# Mutating a minibinder against an anti-anti-sigma factor

The target is the anti-anti-sigma regulatory factor (antagonist of anti-sigma factor) from Oceanospirillales.

Target sequence: MTSGRVQVAFHQRMHIIRLLGDVRLNLCSTLERYLDDILARPDFDNVIVDLSAADGVDSTTLGQIAKISILCRDRFGIVPTISSPNPGITRILLSMGFDQVFHIVDEPFKDEASFQEWVADSLCEDEAREQVIAAHRVLMSLNEKNKNTFKELVDSLESDRSHS

Starting binder sequence: KKKEKRKRGWLRLVKIFANHAFRMMSKVLEMIKKRDDDDDDDDDDDDDDDDDDDEADIEDGKPRLIALLATLLDLYKQALQ

Structure prediction before any mutation:
Amino acid sequence: MTSGRVQVAFHQRMHIIRLLGDVRLNLCSTLERYLDDILARPDFDNVIVDLSAADGVDSTTLGQIAKISILCRDRFGIVPTISSPNPGITRILLSMGFDQVFHIVDEPFKDEASFQEWVADSLCEDEAREQVIAAHRVLMSLNEKNKNTFKELVDSLESDRSHS
Amino acid sequence: KKKEKRKRGWLRLVKIFANHAFRMMSKVLEMIKKRDDDDDDDDDDDDDDDDDDDEADIEDGKPRLIALLATLLDLYKQALQ
């Protein structure tokens, strides 16, 4: 089982984020940092989410990835691209309606950008709860099917806050 | 003592996700059973939209469940530390 890793690049007016290995909950704070990085460098043409080296994704990370599309649409009027050559991962993306908010392509990202590794931060329980809630609310916002799937989960998680 | 409180917090998150995963799994299994029962009794009076919707929901149910189970596993790993 390969630990999830994040690599980022800015190349030819493209923001590129590469997710490698088992892309899991511990990467959520790093993905939040990436949203800030896009905002800090607004002179770009495209955003690429590269899943070519990803072995798996979880529902919380999917919500974080979906935030990239929401940011791109709301602030910049663009639709970002996901490179997802792994058909198992693509099937998960489609099941969550990601084709409605991303251009999904099955070709591996081939550009020779200079990537930098971003280290994932440790996550405490309170931060994890909030990240999980926020991510699933984002998934709920994508379509009615997601809303119906995750509403009870989010309600339960929000009720649990008072027990911390 | 603070460490034990944190472990209980992680385990509560695990329980919430496990209960929800079970509900999602149960819904997919019920859809499969209904489809199989309808096939046994079905002659000519089916609504095509209902059958197509059921098949799409069944096909989407597994990858959606896999994604949720992956988060559940992450939370469980945190609780074990």

Every structure and binding effect described here is a computational prediction, not a measurement.

## The second helix and the patch around target R91

Round 1 makes D48E in the binder's second helix. In the prediction, the variant looks like neither a better nor a worse binder than the starting sequence, which remains the working design. Glutamate keeps the negative charge and adds a methylene group, but neither side chain holds a steady contact with the target.

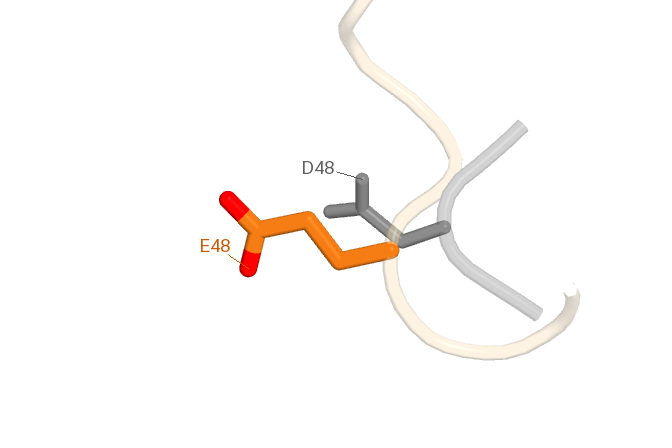
Binder mutation D48E, with the old side chain in gray and the new one in orange; target residues, blue in close-ups, are too distant to be drawn here. In every panel, a dashed line is a polar contact in that particular model; the text counts only contacts that most of the models share.

Round 2 makes P63E, further along the same helix. The mutation appears to leave predicted affinity higher, and it enters the working design. Proline rests against target R91, I92 and S95; glutamate keeps these contacts and adds a salt bridge to R91. Elsewhere, binder H20 gains contact with target E152, and binder L68 with target F150. The charge pairing may help, but so may the removal of proline, which lacks the backbone amide hydrogen used in helical hydrogen bonds.

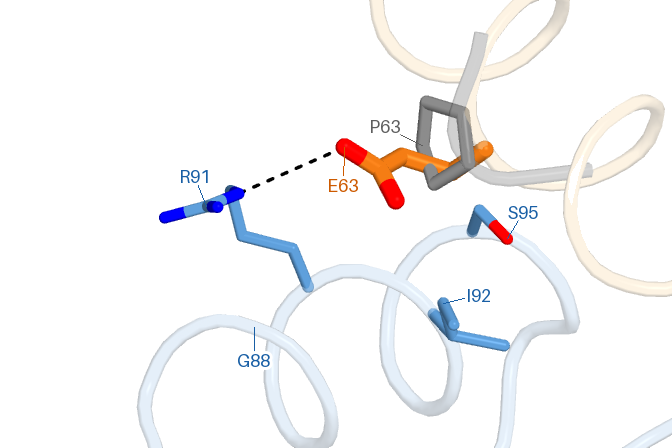
Binder mutation P63E beside target G88, R91, I92 and S95.

Round 3 combines R12H in the first helix with E63N. The computed verdict is neutral for binding, and neither is kept. At binder position 12, histidine replaces a salt bridge to target D160 with a hydrogen bond and removes a like-charge approach to target R129. Asparagine at 63 still lies against target R91 and I92 but loses the salt bridge and the S95 contact. Unless the mutations offset each other, this suggests that the gain in round 2 owes more to replacing proline than to adding charge.

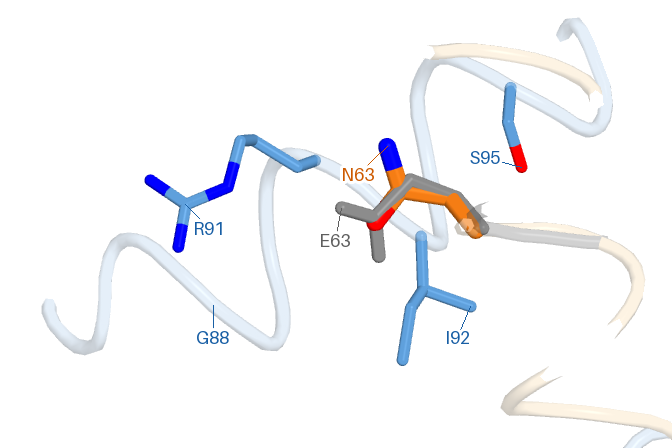
Binder mutation E63N beside target G88, R91, I92 and S95.

## The first helix's aromatic residues and the surface around target R24

Round 4 pairs W10F in the first helix with D74E in the second. The modelled variant looks like a better binder than the working design, and both mutations are carried forward. The smaller ring at binder position 10 keeps tryptophan's contacts with target C124, E125 and A128 and also meets L123. The longer acid at 74 retains the salt bridge to target R24 and the packing against R24 and L25, while reaching N26.

New hydrogen bonds also join binder R6 to the backbone of target L123 and binder T71 to target D58, although binder R64 now sits near the like charge of target K145. A closer fit at either mutated site could explain the result, so neither mutation can take the credit alone.

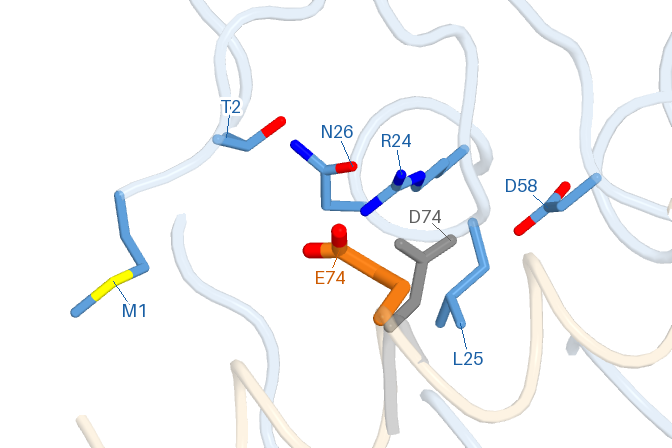
Binder mutation D74E with nearby target residues, including R24, L25, N26 and D58.

Round 5 introduces F17Y in the first helix and A70V in the second. Together they seem to leave predicted affinity lower, and both are dropped. Binder F17 lies against target V132, H136, L153 and L157, a largely nonpolar group. Tyrosine forms a hydrogen bond to target S59 but loses H136 and L157. Valine at 70 extends alanine's contact with target D58 to R24 and V57. Elsewhere, binder I16 gains target S156 and binder H20 loses target E152. The added hydroxyl may displace the ring from its hydrophobic site, though valine, which suits helices less well than alanine, could also contribute.

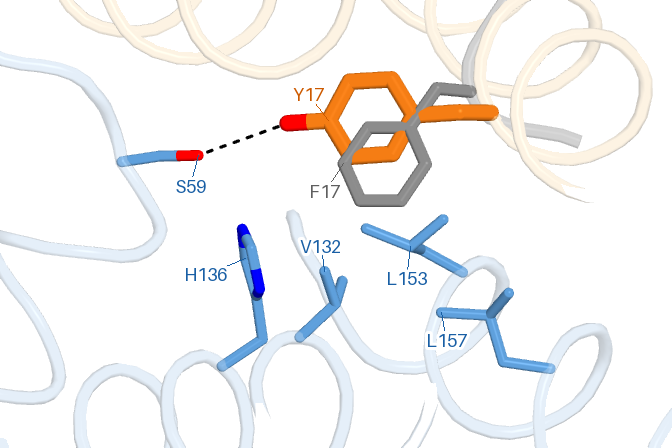
Binder mutation F17Y among target S59, V132, H136, L153 and L157.

## The chain ends and the rim near target R24

Round 6 makes K1G at the binder's N terminus and D47T in a loop. The pair is computed to be neutral for binding and is not retained. Neither position engages the target steadily, before or after. Binder R12 gains a contact with target H163, with no evident benefit.

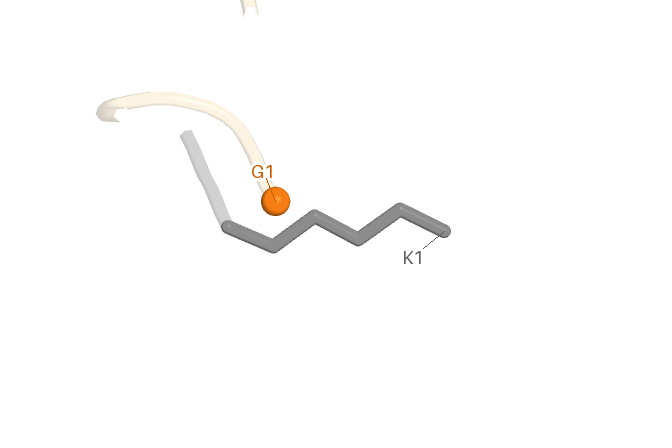
Binder mutation K1G, with no target residue near enough to be drawn.

Round 7 makes L73Q in the second helix. The variant is predicted to bind about as well as the working design, which keeps its leucine. That leucine only grazes target R24, whereas glutamine lies against it and forms a hydrogen bond. Such a bond may gain little because both polar groups could otherwise bond to water.

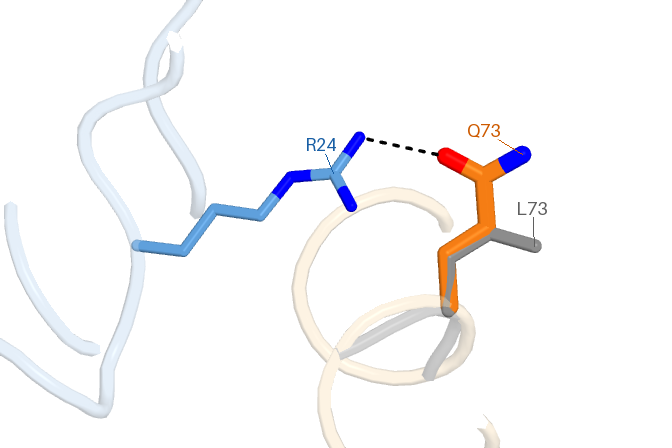
Binder mutation L73Q beside target R24.

Round 8 makes Q81L at the binder's C terminus. Computed affinity seems to stay where it was, and the mutation is set aside. Neither the polar amide nor the hydrophobic leucine makes a lasting contact with the target.

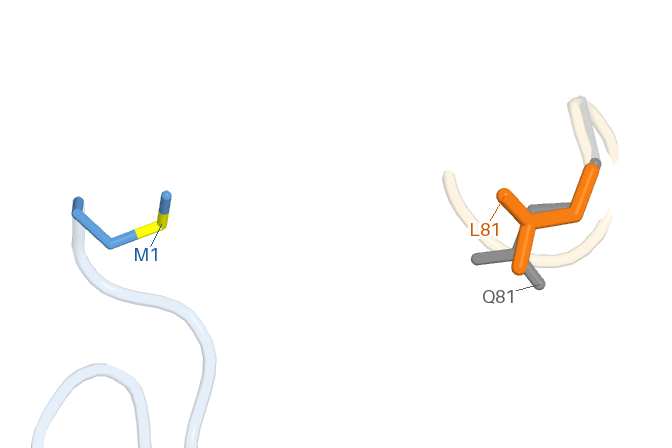
Binder mutation Q81L with target M1.

## The surface around target F150 and K145, and outlying positions

Round 9 combines L68F and K77R in the second helix. The predicted effect on binding is neutral, so the working design stands. Phenylalanine at 68 keeps leucine's contact with target F150 and adds L153, while binder M24 also reaches F150. Arginine at 77 loses lysine's contact with target M1 and still places a positive charge near target R24. The wider hydrophobic contact brings no net gain in this pairing.

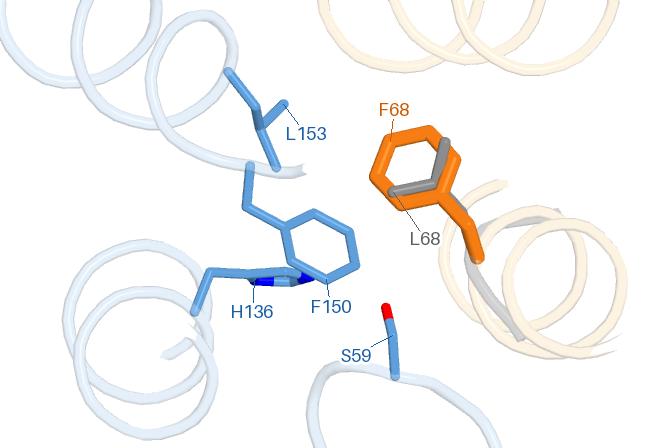
Binder mutation L68F among target S59, H136, F150 and L153.

Round 10 makes E30R in the first helix. The modelled variant looks like no better or worse a binder than the working design and is not kept. The charge is reversed, but neither side chain has a steady partner on the target.

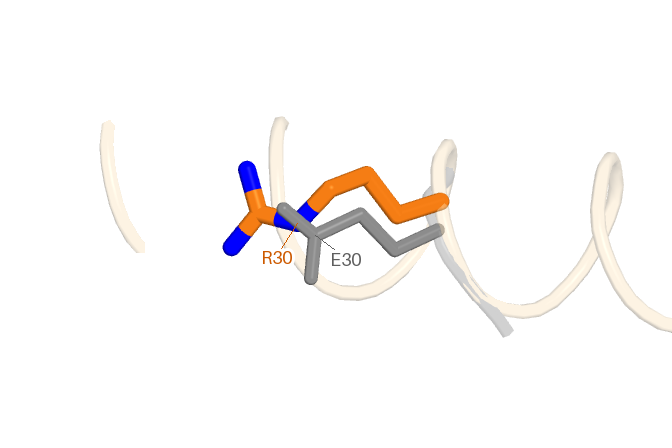
Binder mutation E30R, with no target residue within drawing distance.

Round 11 pairs D37N in the first helix with L73Q. It would seem that predicted affinity is unchanged, and neither mutation is adopted. Binder position 37 has no persistent target contact as either acid or amide. Binder Q73 again forms a hydrogen bond with target R24, with the same outcome as in round 7.

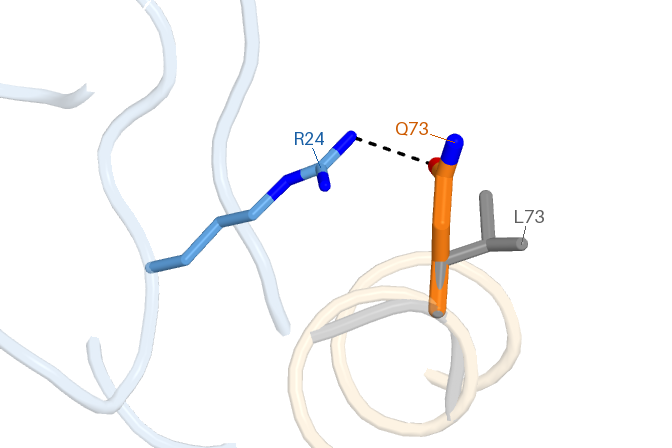
Binder mutation L73Q next to target R24.

Round 12 combines R64M in the second helix with L73Q. The computed verdict is neutral for binding, and the working design is unaltered. Binder R64 donates a hydrogen bond to the backbone of target S95 and lies against S95, M96 and the similarly charged K145. Methionine keeps M96 and shifts toward target N146, T149 and F150, while binder Q73 bonds to target R24 as before. Since L73Q alone is neutral, R64M probably makes an even trade, giving up a hydrogen bond for different packing and less repulsion.

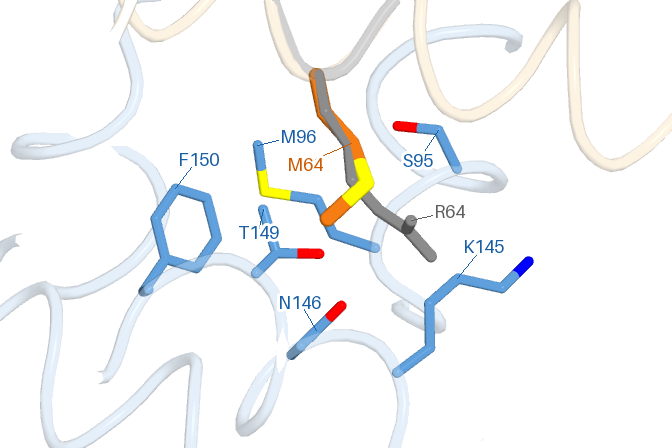
Binder mutation R64M among target S95, M96, K145, N146, T149 and F150.

Round 13 makes I66V and L68I in the second helix. The variant looks level with the working design in predicted binding and is not carried forward. Binder position 66 only brushes target I92 with either side chain. Isoleucine at 68 keeps target F150 and adds S59, while binder H20 loses target E152. These conservative changes preserve hydrophobic character, which may be why they are tolerated.

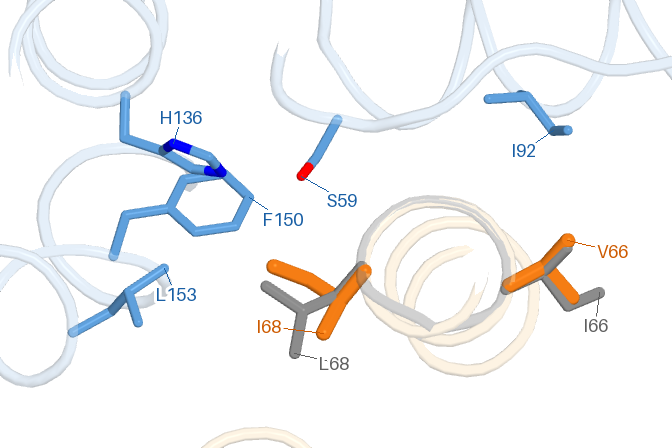
Binder mutations L68I and I66V with target S59, I92, H136, F150 and L153.

Round 14 makes A56K in the second helix. Expected affinity appears to remain where it was, and alanine stays. Alanine has no steady target contact, whereas lysine brings a positive charge near target K145. Binder R64 meanwhile loses both its packing and its like-charge approach to K145, so one repulsion may simply replace another.

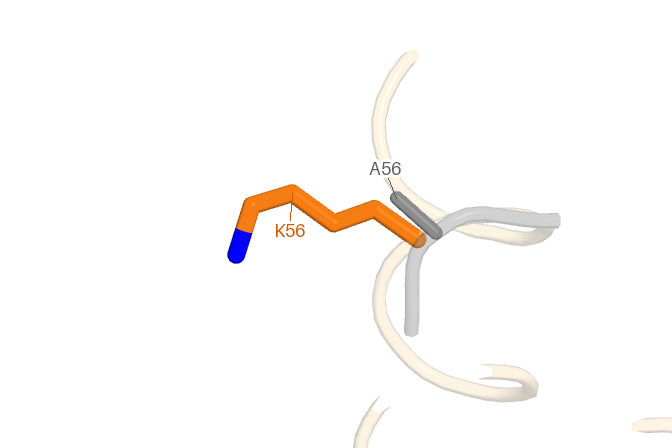
Binder mutation A56K, with no target residue close enough to be shown.

## The charged patches at target R91, D160 and D58

Round 15 pairs E59D with L73F in the second helix. The change is modelled as neutral for binding and is not retained. The shorter acid at binder position 59 loses its salt bridge to target R91, which suggests that this bridge is dispensable. Phenylalanine at 73 lacks even leucine's glancing contact with target R24. Elsewhere, binder R12 trades packing against target D160 for packing and a hydrogen bond with target H163.

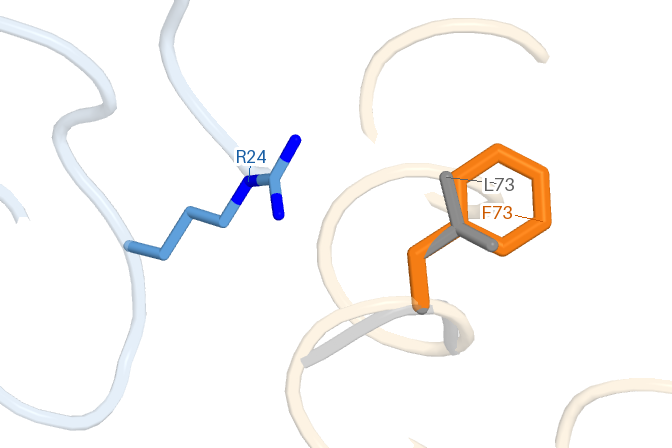
Binder mutation L73F with target R24.

Round 16 makes R12I in the first helix and Q78N in the second. The variant is predicted to be neither a stronger nor a weaker binder, so the working design holds. Isoleucine at 12 gives up the salt bridge to target D160 and scarcely reaches that residue, but it also removes a positive charge near target R129. Asparagine at 78 exchanges contact with target L123 for a hydrogen bond to target N26. Binder E74 also bonds to N26, and binder F10 loses L123. These gains and losses plausibly cancel.

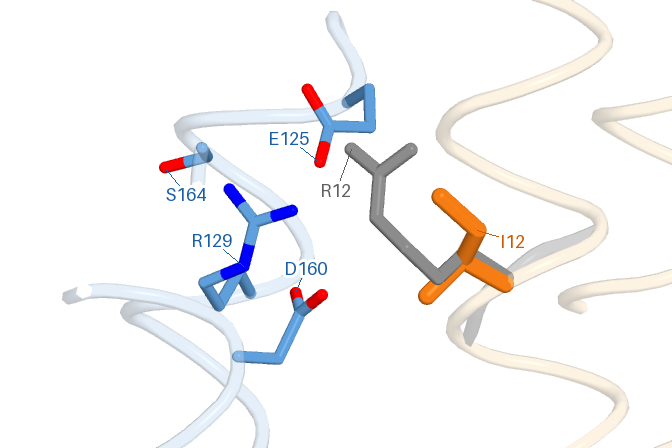
Binder mutation R12I with target E125, R129, D160 and S164.

Round 17 combines A70K and K77S in the second helix. They seem to leave computed affinity unchanged, and neither is kept. Lysine at 70 rests against target D58 as alanine does, without forming a salt bridge. Serine at 77 removes the like charge near target R24 along with the contact to target M1. Binder D60 and R64 gain hydrogen bonds to target S95, while binder E63 loses packing against target R91 and I92. In this pairing at least, position 70 accommodates a long, flexible side chain.

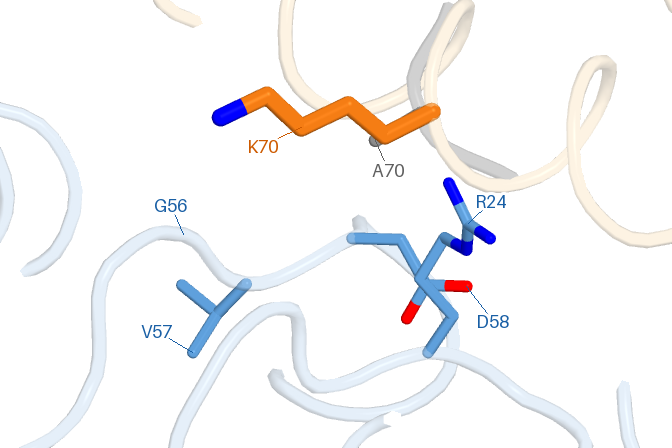
Binder mutation A70K beside target R24, G56, V57 and D58.

Round 18 makes the adjacent mutations E63D and R64M. The predicted verdict is neutral for binding, and the pair is not adopted. Aspartate at 63 preserves both the salt bridge to target R91 and the packing against R91 and I92. Methionine at 64 again gives up the backbone hydrogen bond and the approach to target K145, lying against target S95, M96, N146, T149 and F150. The result is consistent with some freedom of side chain at both positions.

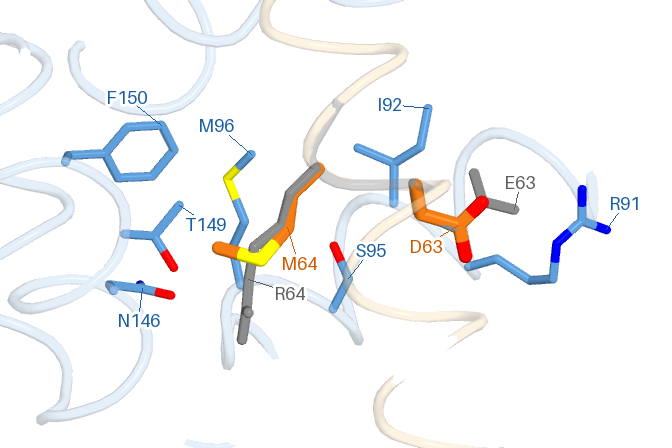
Binder mutations R64M and E63D with target residues including R91, I92, S95, M96 and F150.

## The whole interface

The best design overall carries P63E, W10F and D74E. It is predicted to bind better than the starting design, and its interface is modelled with confidence.

Final binder sequence: KKKEKRKRGFLRLVKIFANHAFRMMSKVLEMIKKRDDDDDDDDDDDDDDDDDDDEADIEDGKERLIALLATLLELYKQALQ

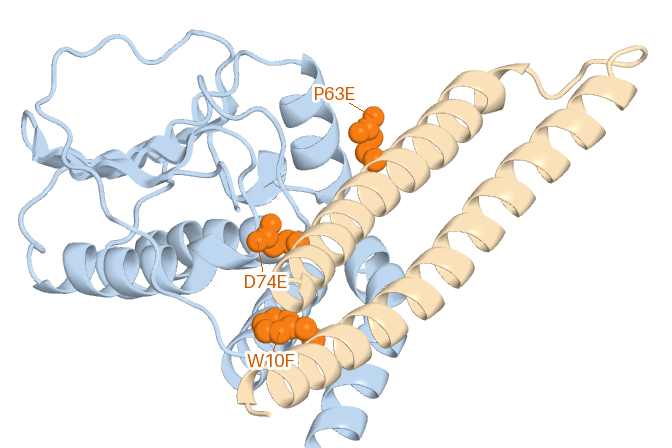
The whole final complex, with the target in pale blue, the binder in pale orange and the side chains that differ from the start as orange spheres.

On the binder's first helix, the predictions favor a hydrophobic face: F10 against target L123 to E125 and A128, I16 against target L157, and F17 against target V132, H136, L153 and L157. On the second helix, they favor a residue other than proline at 63, with glutamate or aspartate able to pair with target R91. They also favor glutamate at 74, spanning target R24 to N26, although its benefit is seen only together with F10. Binder position 68 accepts leucine, isoleucine or phenylalanine against target F150, and position 64 accepts arginine or methionine against target M96.

Other contacts support the modelled interface but are untested by mutation. Binder A67 and T71 form hydrogen bonds within target D58 to T60, binder H20 bonds to the backbone of target T149, and binder R23 and D57 form salt bridges with target E152 and K145, respectively.

The predictions disfavor tyrosine at binder position 17 combined with valine at 70. They show no gain from changing residues that lack target contact, or from adding a hydrogen bond to target R24 from binder position 73.